The starting design is a 120-residue nanobody set against a type II toxin-antitoxin system MqsA family antitoxin from a Chloroflexota bacterium. It sits across a target helix and the neighbouring strand, using framework residues as well as its CDRs.

Target: MDTQEEKMMSCSFCGGELEERLVQHEYRWEGKLFVFEDIPARVCRQCGEKYFDAKVVKAMERAVLCQLKPKRILQVPLFSYSEVAVA

Starting nanobody: QVQLQESGGGLVQAGGSLRLSCAASGSTSGISFTGWYRQAPGKEREFVAGIFSDGSTVYADSVKGRFTISRDNDTVYLQMNSLKPEDTAVYYCAAFERDRDGGGTLYIYWGQGTQVTVSS

A model of the two together, with the target as the first chain:
Amino acid sequence: MDTQEEKMMSCSFCGGELEERLVQHEYRWEGKLFVFEDIPARVCRQCGEKYFDAKVVKAMERAVLCQLKPKRILQVPLFSYSEVAVA
Amino acid sequence: QVQLQESGGGLVQAGGSLRLSCAASGSTSGISFTGWYRQAPGKEREFVAGIFSDGSTVYADSVKGRFTISRDNDTVYLQMNSLKPEDTAVYYCAAFERDRDGGGTLYIYWGQGTQVTVSS
């Protein structure tokens, strides 16, 4: 068997080239928003689609599902459309 | 598509033990994580212990050293030793399945809950 994980070389959505970088990622679970920073991802240079290795996904799931203590709590502005609509 | 049946709850004296079971049925091959959560009256549901499909386990600090989670096929067990009155709660089993198409959606299946009451 190959001893190295083969990485996706091209975007499965648009065919563009992937580059590795750290990203911010938002995760929604049961009506709550979780924000992760410095997440390793392969990102399409053409369309911006993000791809994560299985171990990275597991780490994010562990934080959410096991209620790990977050670094900090963010305050996020919330708008309803009725308050911002132009008559 | 996944059904969970908890069992093993009841009334026990402080210092005693109980073993909870969570039997999963249906399309269980996609489950990536199974966990126990508990909710006492007037409190939010809190994480207790969980097990990933690769066998790795996680425990809340409040139960570490007293509770042990394990899995045998589609049944997840929670061995609860040295029980304290503050462990009194309804215990829920939950199974989590990741969307196969990579959309980032996490599907959740909850059991009905089983009451654990620890008397002093």

Numbering runs sequentially along each chain, not by an antibody scheme. CDR2 meets the helix at target Lys58, Arg62 and Cys66, CDR1 covers Leu65 and Cys66, and CDR3 spans Glu61, Leu65 and the strand's Trp29. The framework hydrogen-bonds to target Glu30, Leu65 and Gln67.

All structures and mutation effects here are inferred from computed predictions, not measured. Each variant is built on and compared with the reference, the best design so far.

We begin in CDR1 with p.Phe33Leu, where the ring rests on target Leu65 and Cys66. Predicted affinity falls relative to the reference. The variant cannot be placed reliably, so its contacts are unknown; perhaps leucine is too small to cover this hydrophobic patch.

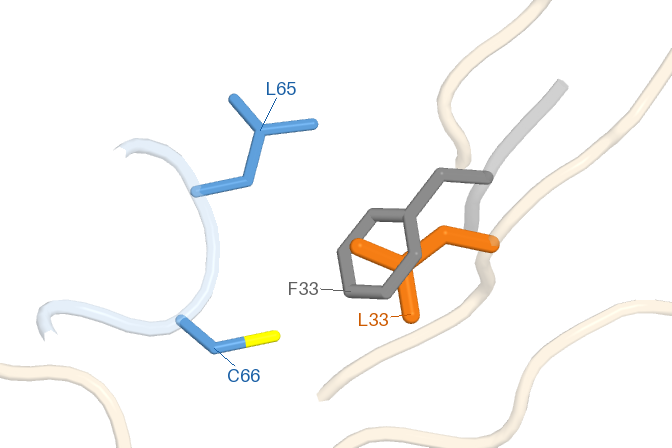
The p.Phe33Leu site beside target Leu65 and Cys66, with the old side chain gray, the new one orange and target residues blue. Dashes in these pictures mark polar contacts in a single prediction; the description keeps to bonds found in a majority of the models.

In CDR2, p.Phe52His replaces a ring lying against target Lys58 and Arg62. The mutation is predicted to be strongly affinity-reducing. Again no dependable arrangement emerges. Lysine and arginine have long hydrocarbon stems, which plausibly suit phenylalanine better than a smaller, polar ring.

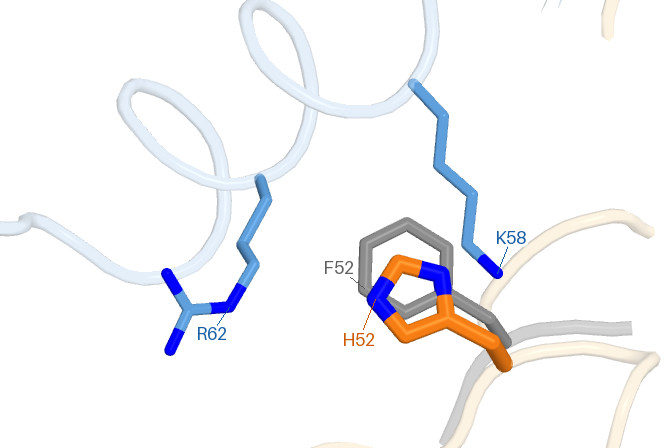
The p.Phe52His site with target Lys58 and Arg62.

Nearby, p.Ser56Thr alters a serine that hydrogen-bonds to target Lys58. It should come out level with the reference. Threonine keeps the bond and adds some packing against the lysine, apparently too little to matter.

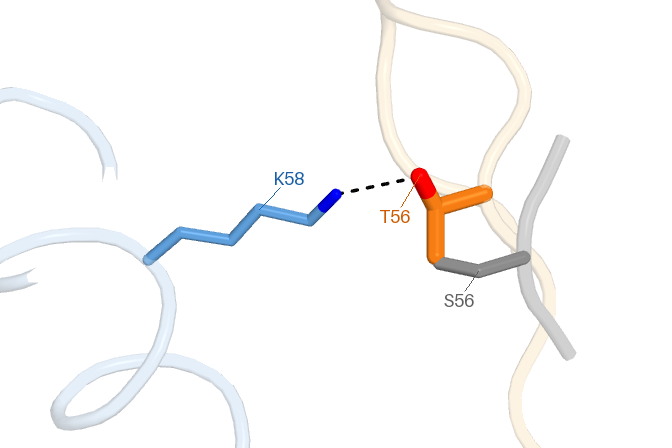
The p.Ser56Thr site with target Lys58.

In CDR3, p.Ile108Ser removes a branched side chain from target Trp29. The binder is now expected to hold on more tightly than the reference. Ser108 hydrogen-bonds to target Glu30, framework Tyr37 reaches Trp29, and binder Gly104 and Leu106 form backbone hydrogen bonds with target Arg28. The smaller residue probably lets CDR3 settle along the strand. This variant becomes the reference.

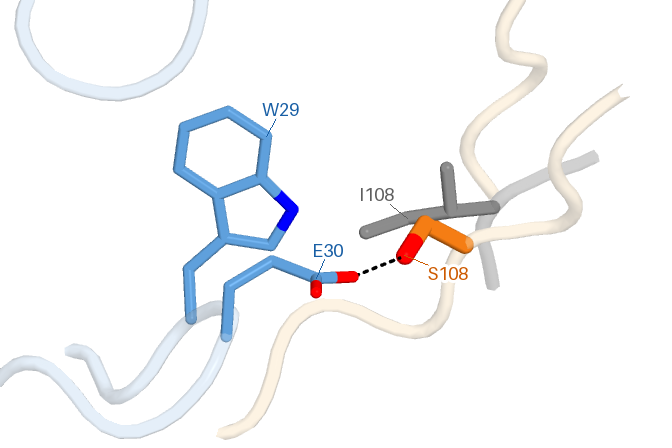
The p.Ile108Ser site with target Trp29 and Glu30.

Next, p.Phe52Gln comes with p.Leu106Val. Binder Phe52 lies on target Lys58 and Arg62, while Leu106 nestles among Tyr27, Trp29, Glu61, Val64 and Leu65. Predicted affinity drops steeply. Gln52 only grazes its partners, and Val106 keeps Tyr27 and Trp29 but loses the helix and the Arg28 backbone bond. Binder Ser56 also releases Lys58, and new hydrogen bonds from Ser32 and Ser108 do not compensate. Either mutation could be responsible, though the histidine result makes position 52 a suspect.

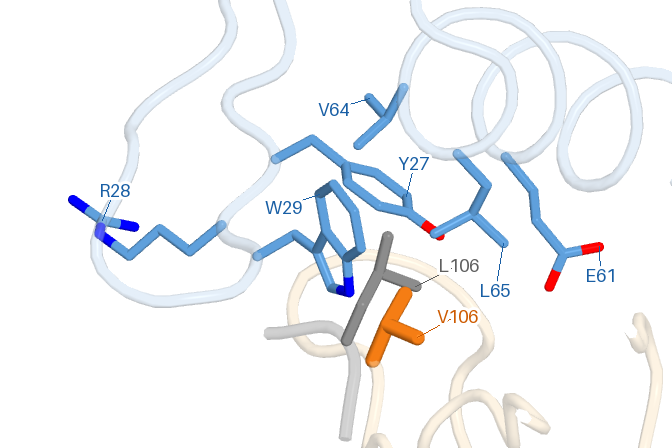
The p.Leu106Val site with target Tyr27, Arg28, Trp29, Glu61, Val64 and Leu65.

The CDR3 mutation p.Gly103Leu adds a side chain where glycine has no consistent target contact. It is classed as affinity-neutral in the prediction. Leucine finds no lasting partner either, which would explain the indifference.

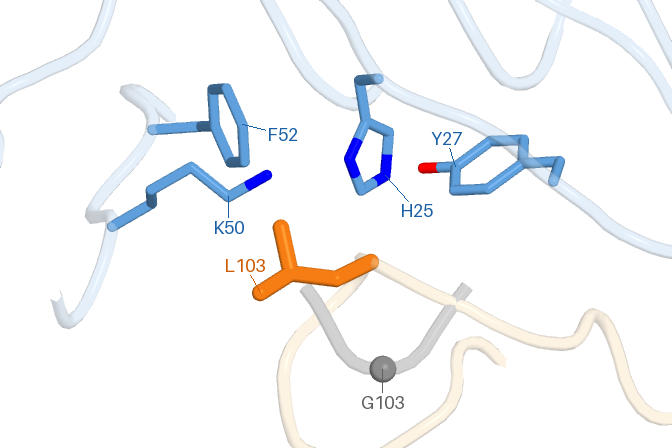
The p.Gly103Leu site with target His25, Tyr27, Lys50 and Phe52.

In the pair p.Ser32Pro and p.Arg98Lys, the old serine brushes target Glu61 and the arginine lies against Val57 and Glu61. The variant should finish even with the reference. Neither new residue keeps a stable contact, while binder Glu44 gains a salt bridge to target Lys32. The old contacts may be dispensable, or the changes may offset each other.

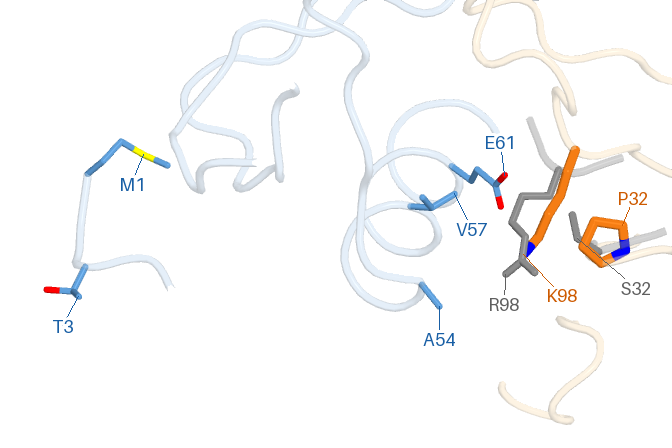
The p.Arg98Lys and p.Ser32Pro sites with nearby target residues including Val57 and Glu61.

Within CDR3, p.Gly102Tyr and p.Leu106Thr change a glycine skimming target His25 and the leucine between strand and helix. The modelled grip is about as tight as the reference's. Tyr102 only brushes target Phe52 and Val57. Thr106 keeps Tyr27, Trp29, Leu65 and the Arg28 backbone bond, and adds a hydrogen bond to Tyr27, which may make up for leaving Glu61 and Val64.

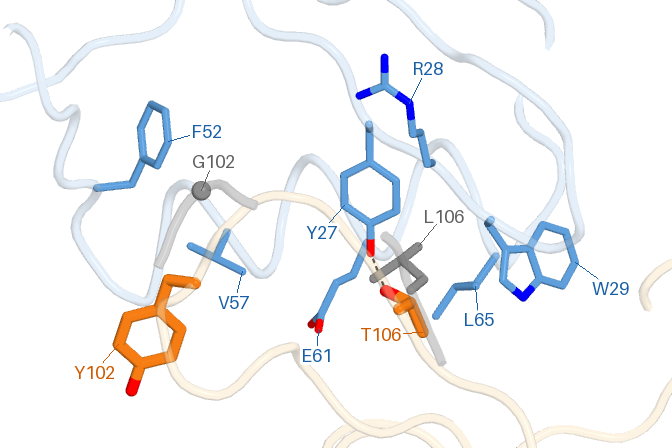
The p.Leu106Thr and p.Gly102Tyr sites with target residues including Tyr27, Trp29, Phe52 and Leu65.

Then p.Arg98His and p.Gly104Tyr replace the arginine on target Val57 and Glu61 and the glycine backbone-bonded to Arg28. Computed affinity declines. His98 hydrogen-bonds to Glu61, while Tyr104 lies on target Phe52 and Val57 and bonds to the former's backbone. Both binder positions 104 and 106 lose their backbone bonds to Arg28. Disrupting that pairing is a likely cost, though neither mutation is isolated.

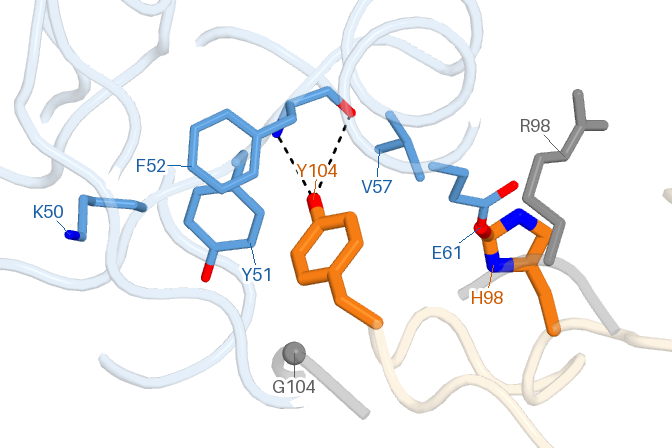
The p.Gly104Tyr and p.Arg98His sites, with the old binder laid onto the new pose, beside target Phe52, Val57 and Glu61.

In CDR2, p.Asp54Asn neutralizes an aspartate salt-bridged to target Lys58. The prediction is affinity-reducing. Asn54 makes no persistent contact, and binder Phe52 and Ser56 lose Lys58 too. Since asparagine is nearly the same shape, the charge seems to be what holds the lysine within this loop.

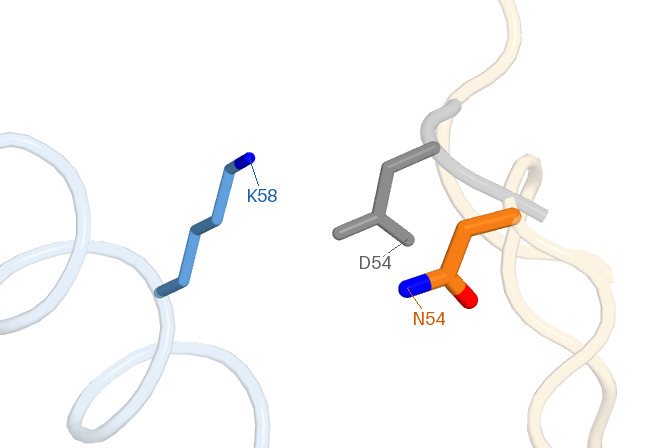
The p.Asp54Asn site with target Lys58.

The combination of p.Ser32Ile and p.Val58Asp changes the serine grazing target Glu61 and a CDR2 valine against Arg62 and Cys66. It should come out ahead of the reference. Ile32 rests on Glu61, and Asp58 retains valine's contacts while adding a salt bridge to Arg62, although binder Tyr37 slips off Trp29. The charge pairing is an attractive explanation, but the credit cannot be divided. Both mutations enter the reference.

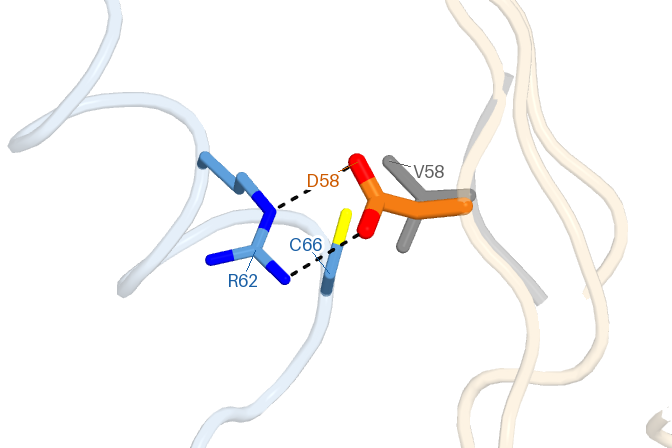
The p.Val58Asp site with target Arg62 and Cys66.

On that background, p.Ser56Asp and p.Gly103Leu alter the serine bonded to target Lys58 and the glycine without a regular partner. The binder is predicted to hold about as firmly as the reference. Asp56 forms a salt bridge with Lys58, and Leu103 now reaches target Phe52 and Val57. These additions could be minor, or one mutation could mask the other.

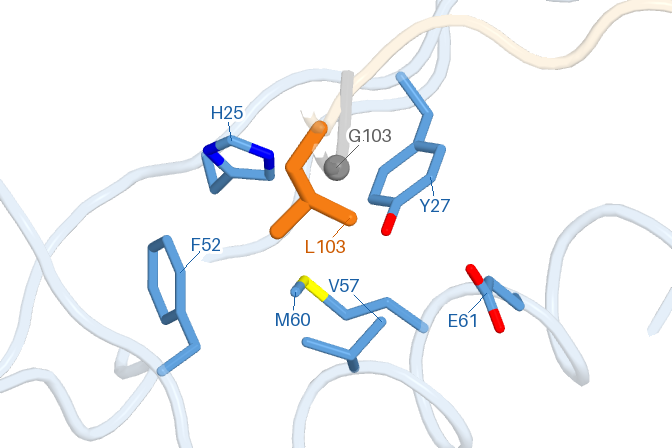
The p.Gly103Leu site in the double variant, with target residues including Tyr27, Phe52 and Val57.

Alone, p.Ser56Asp again replaces the hydroxyl bonded to target Lys58. Predicted affinity stays level. The salt bridge forms, but binder Asp54 already pairs with that lysine, so another acid may be redundant.

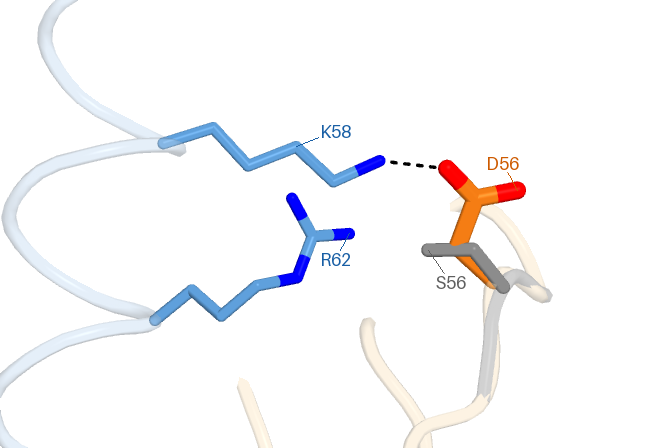
The p.Ser56Asp site with target Lys58 and Arg62.

Likewise, p.Gly103Leu is tried singly at the uncontacted glycine in this reference. It is computed to be affinity-neutral. Leucine again lies on target Phe52 and Val57, so this peripheral contact seems to add little, and neither mutation was masking the other.

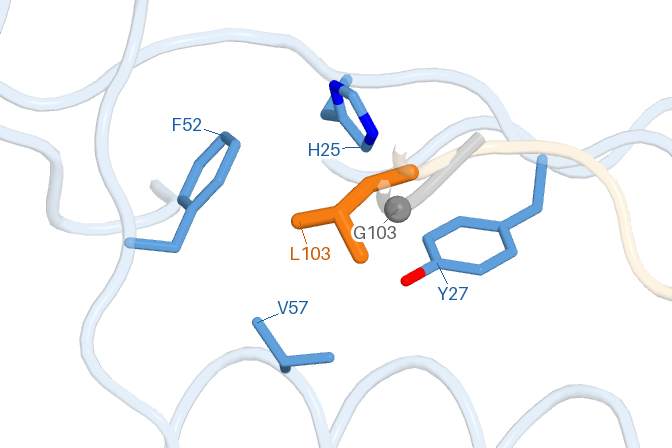
The single p.Gly103Leu mutation with target His25, Tyr27, Phe52 and Val57.

Further along CDR3, p.Thr105Ile changes a residue in glancing contact with target Arg28. It should match the reference. Isoleucine merely skims Tyr27 and Arg28, probably burying too little surface to help.

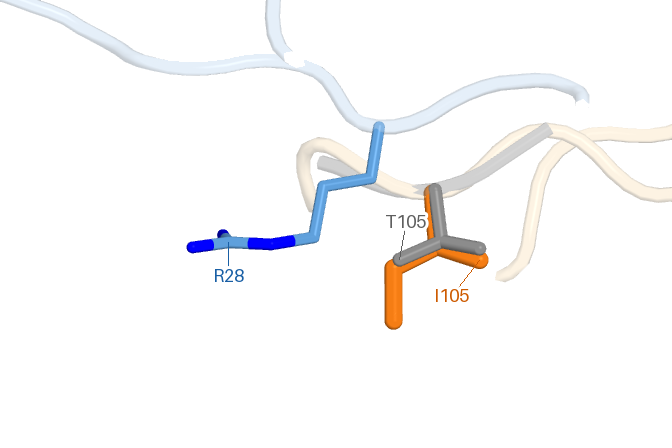
The p.Thr105Ile site with target Arg28.

With p.Asp54Leu, a hydrophobic side chain replaces the aspartate paired with target Lys58. The expected hold is far looser than the reference's. Leu54 hardly reaches the lysine, and a salt bridge from binder Arg45 to target Glu30 also disappears. Together with the asparagine variant, this argues for negative charge here; leucine cannot even offer a hydrogen bond.

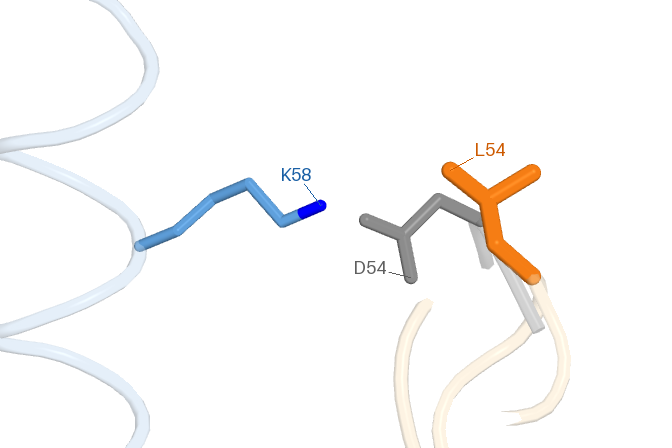
The p.Asp54Leu site with target Lys58.

At the base of CDR3, p.Phe96Val trims a ring touching target Trp29 and Leu65. Predicted affinity rises. Val96 keeps only Leu65, but binder Tyr37 regains Trp29 and Leu106 contacts Glu61. Binder Ile32 leaves Glu61, and the Arg45 bridge to Glu30 is lost. As at position 108, less bulk beside Trp29 may allow a better overall fit. The mutation is carried forward.

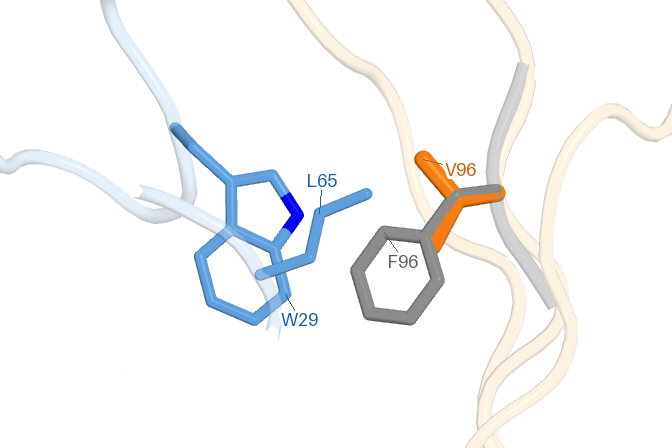
The p.Phe96Val site with target Trp29 and Leu65.

With p.Leu106Arg, a charge replaces the leucine among target Tyr27, Trp29, Glu61, Val64 and Leu65. The mutation is predicted to be affinity-reducing. Arg106 preserves the Arg28 backbone bond, hydrogen-bonds to Tyr27 and forms a salt bridge with Glu61, but gives up Trp29, Val64 and Leu65. Binder Val96 picks up Trp29, yet the lost hydrophobic packing probably outweighs these gains. The tolerated threonine kept both Trp29 and Leu65.

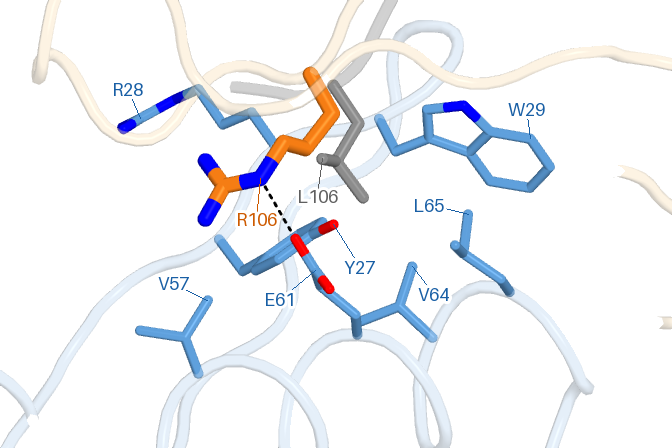
The p.Leu106Arg site with target residues including Tyr27, Trp29, Glu61 and Leu65.

The best design overall carries p.Ser32Ile, p.Val58Asp, p.Phe96Val and p.Ile108Ser. It is predicted to bind far better than the start, with a confidently modelled interface in which Ser108 now hydrogen-bonds to target Trp29.

Final nanobody: QVQLQESGGGLVQAGGSLRLSCAASGSTSGIIFTGWYRQAPGKEREFVAGIFSDGSTDYADSVKGRFTISRDNDTVYLQMNSLKPEDTAVYYCAAVERDRDGGGTLYSYWGQGTQVTVSS

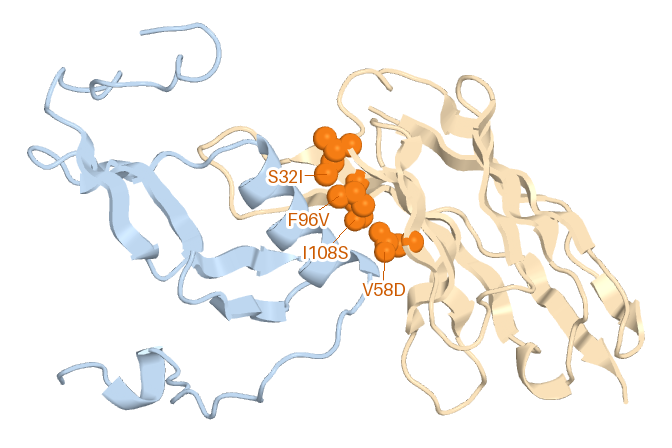
The whole final complex, with the target pale blue, the binder pale orange and side chains that differ from the start as orange spheres.

Along this target's helix, the predictions favor phenylalanine at binder position 33 over Leu65 and Cys66, another at 52 against Lys58 and Arg62, and aspartate at 54 to pair with Lys58. Aspartate at 58, facing Arg62, also looks useful, though it was tested only alongside Ile32. Along the strand, they favor small side chains at binder positions 96 and 108, leaving room around target Trp29, and a CDR3 backbone paired with Arg28 through Gly104 and Leu106. Position 106 should keep touching both Trp29 and Leu65, as leucine does.

They argue against shrinking Phe33, making position 52 polar, removing the charge at 54 or putting arginine at 106, and bulk at 104 is suspect. The mutations tried at binder positions 56, 103 and 105 are tolerated but bring no predicted gain, even when they add contacts.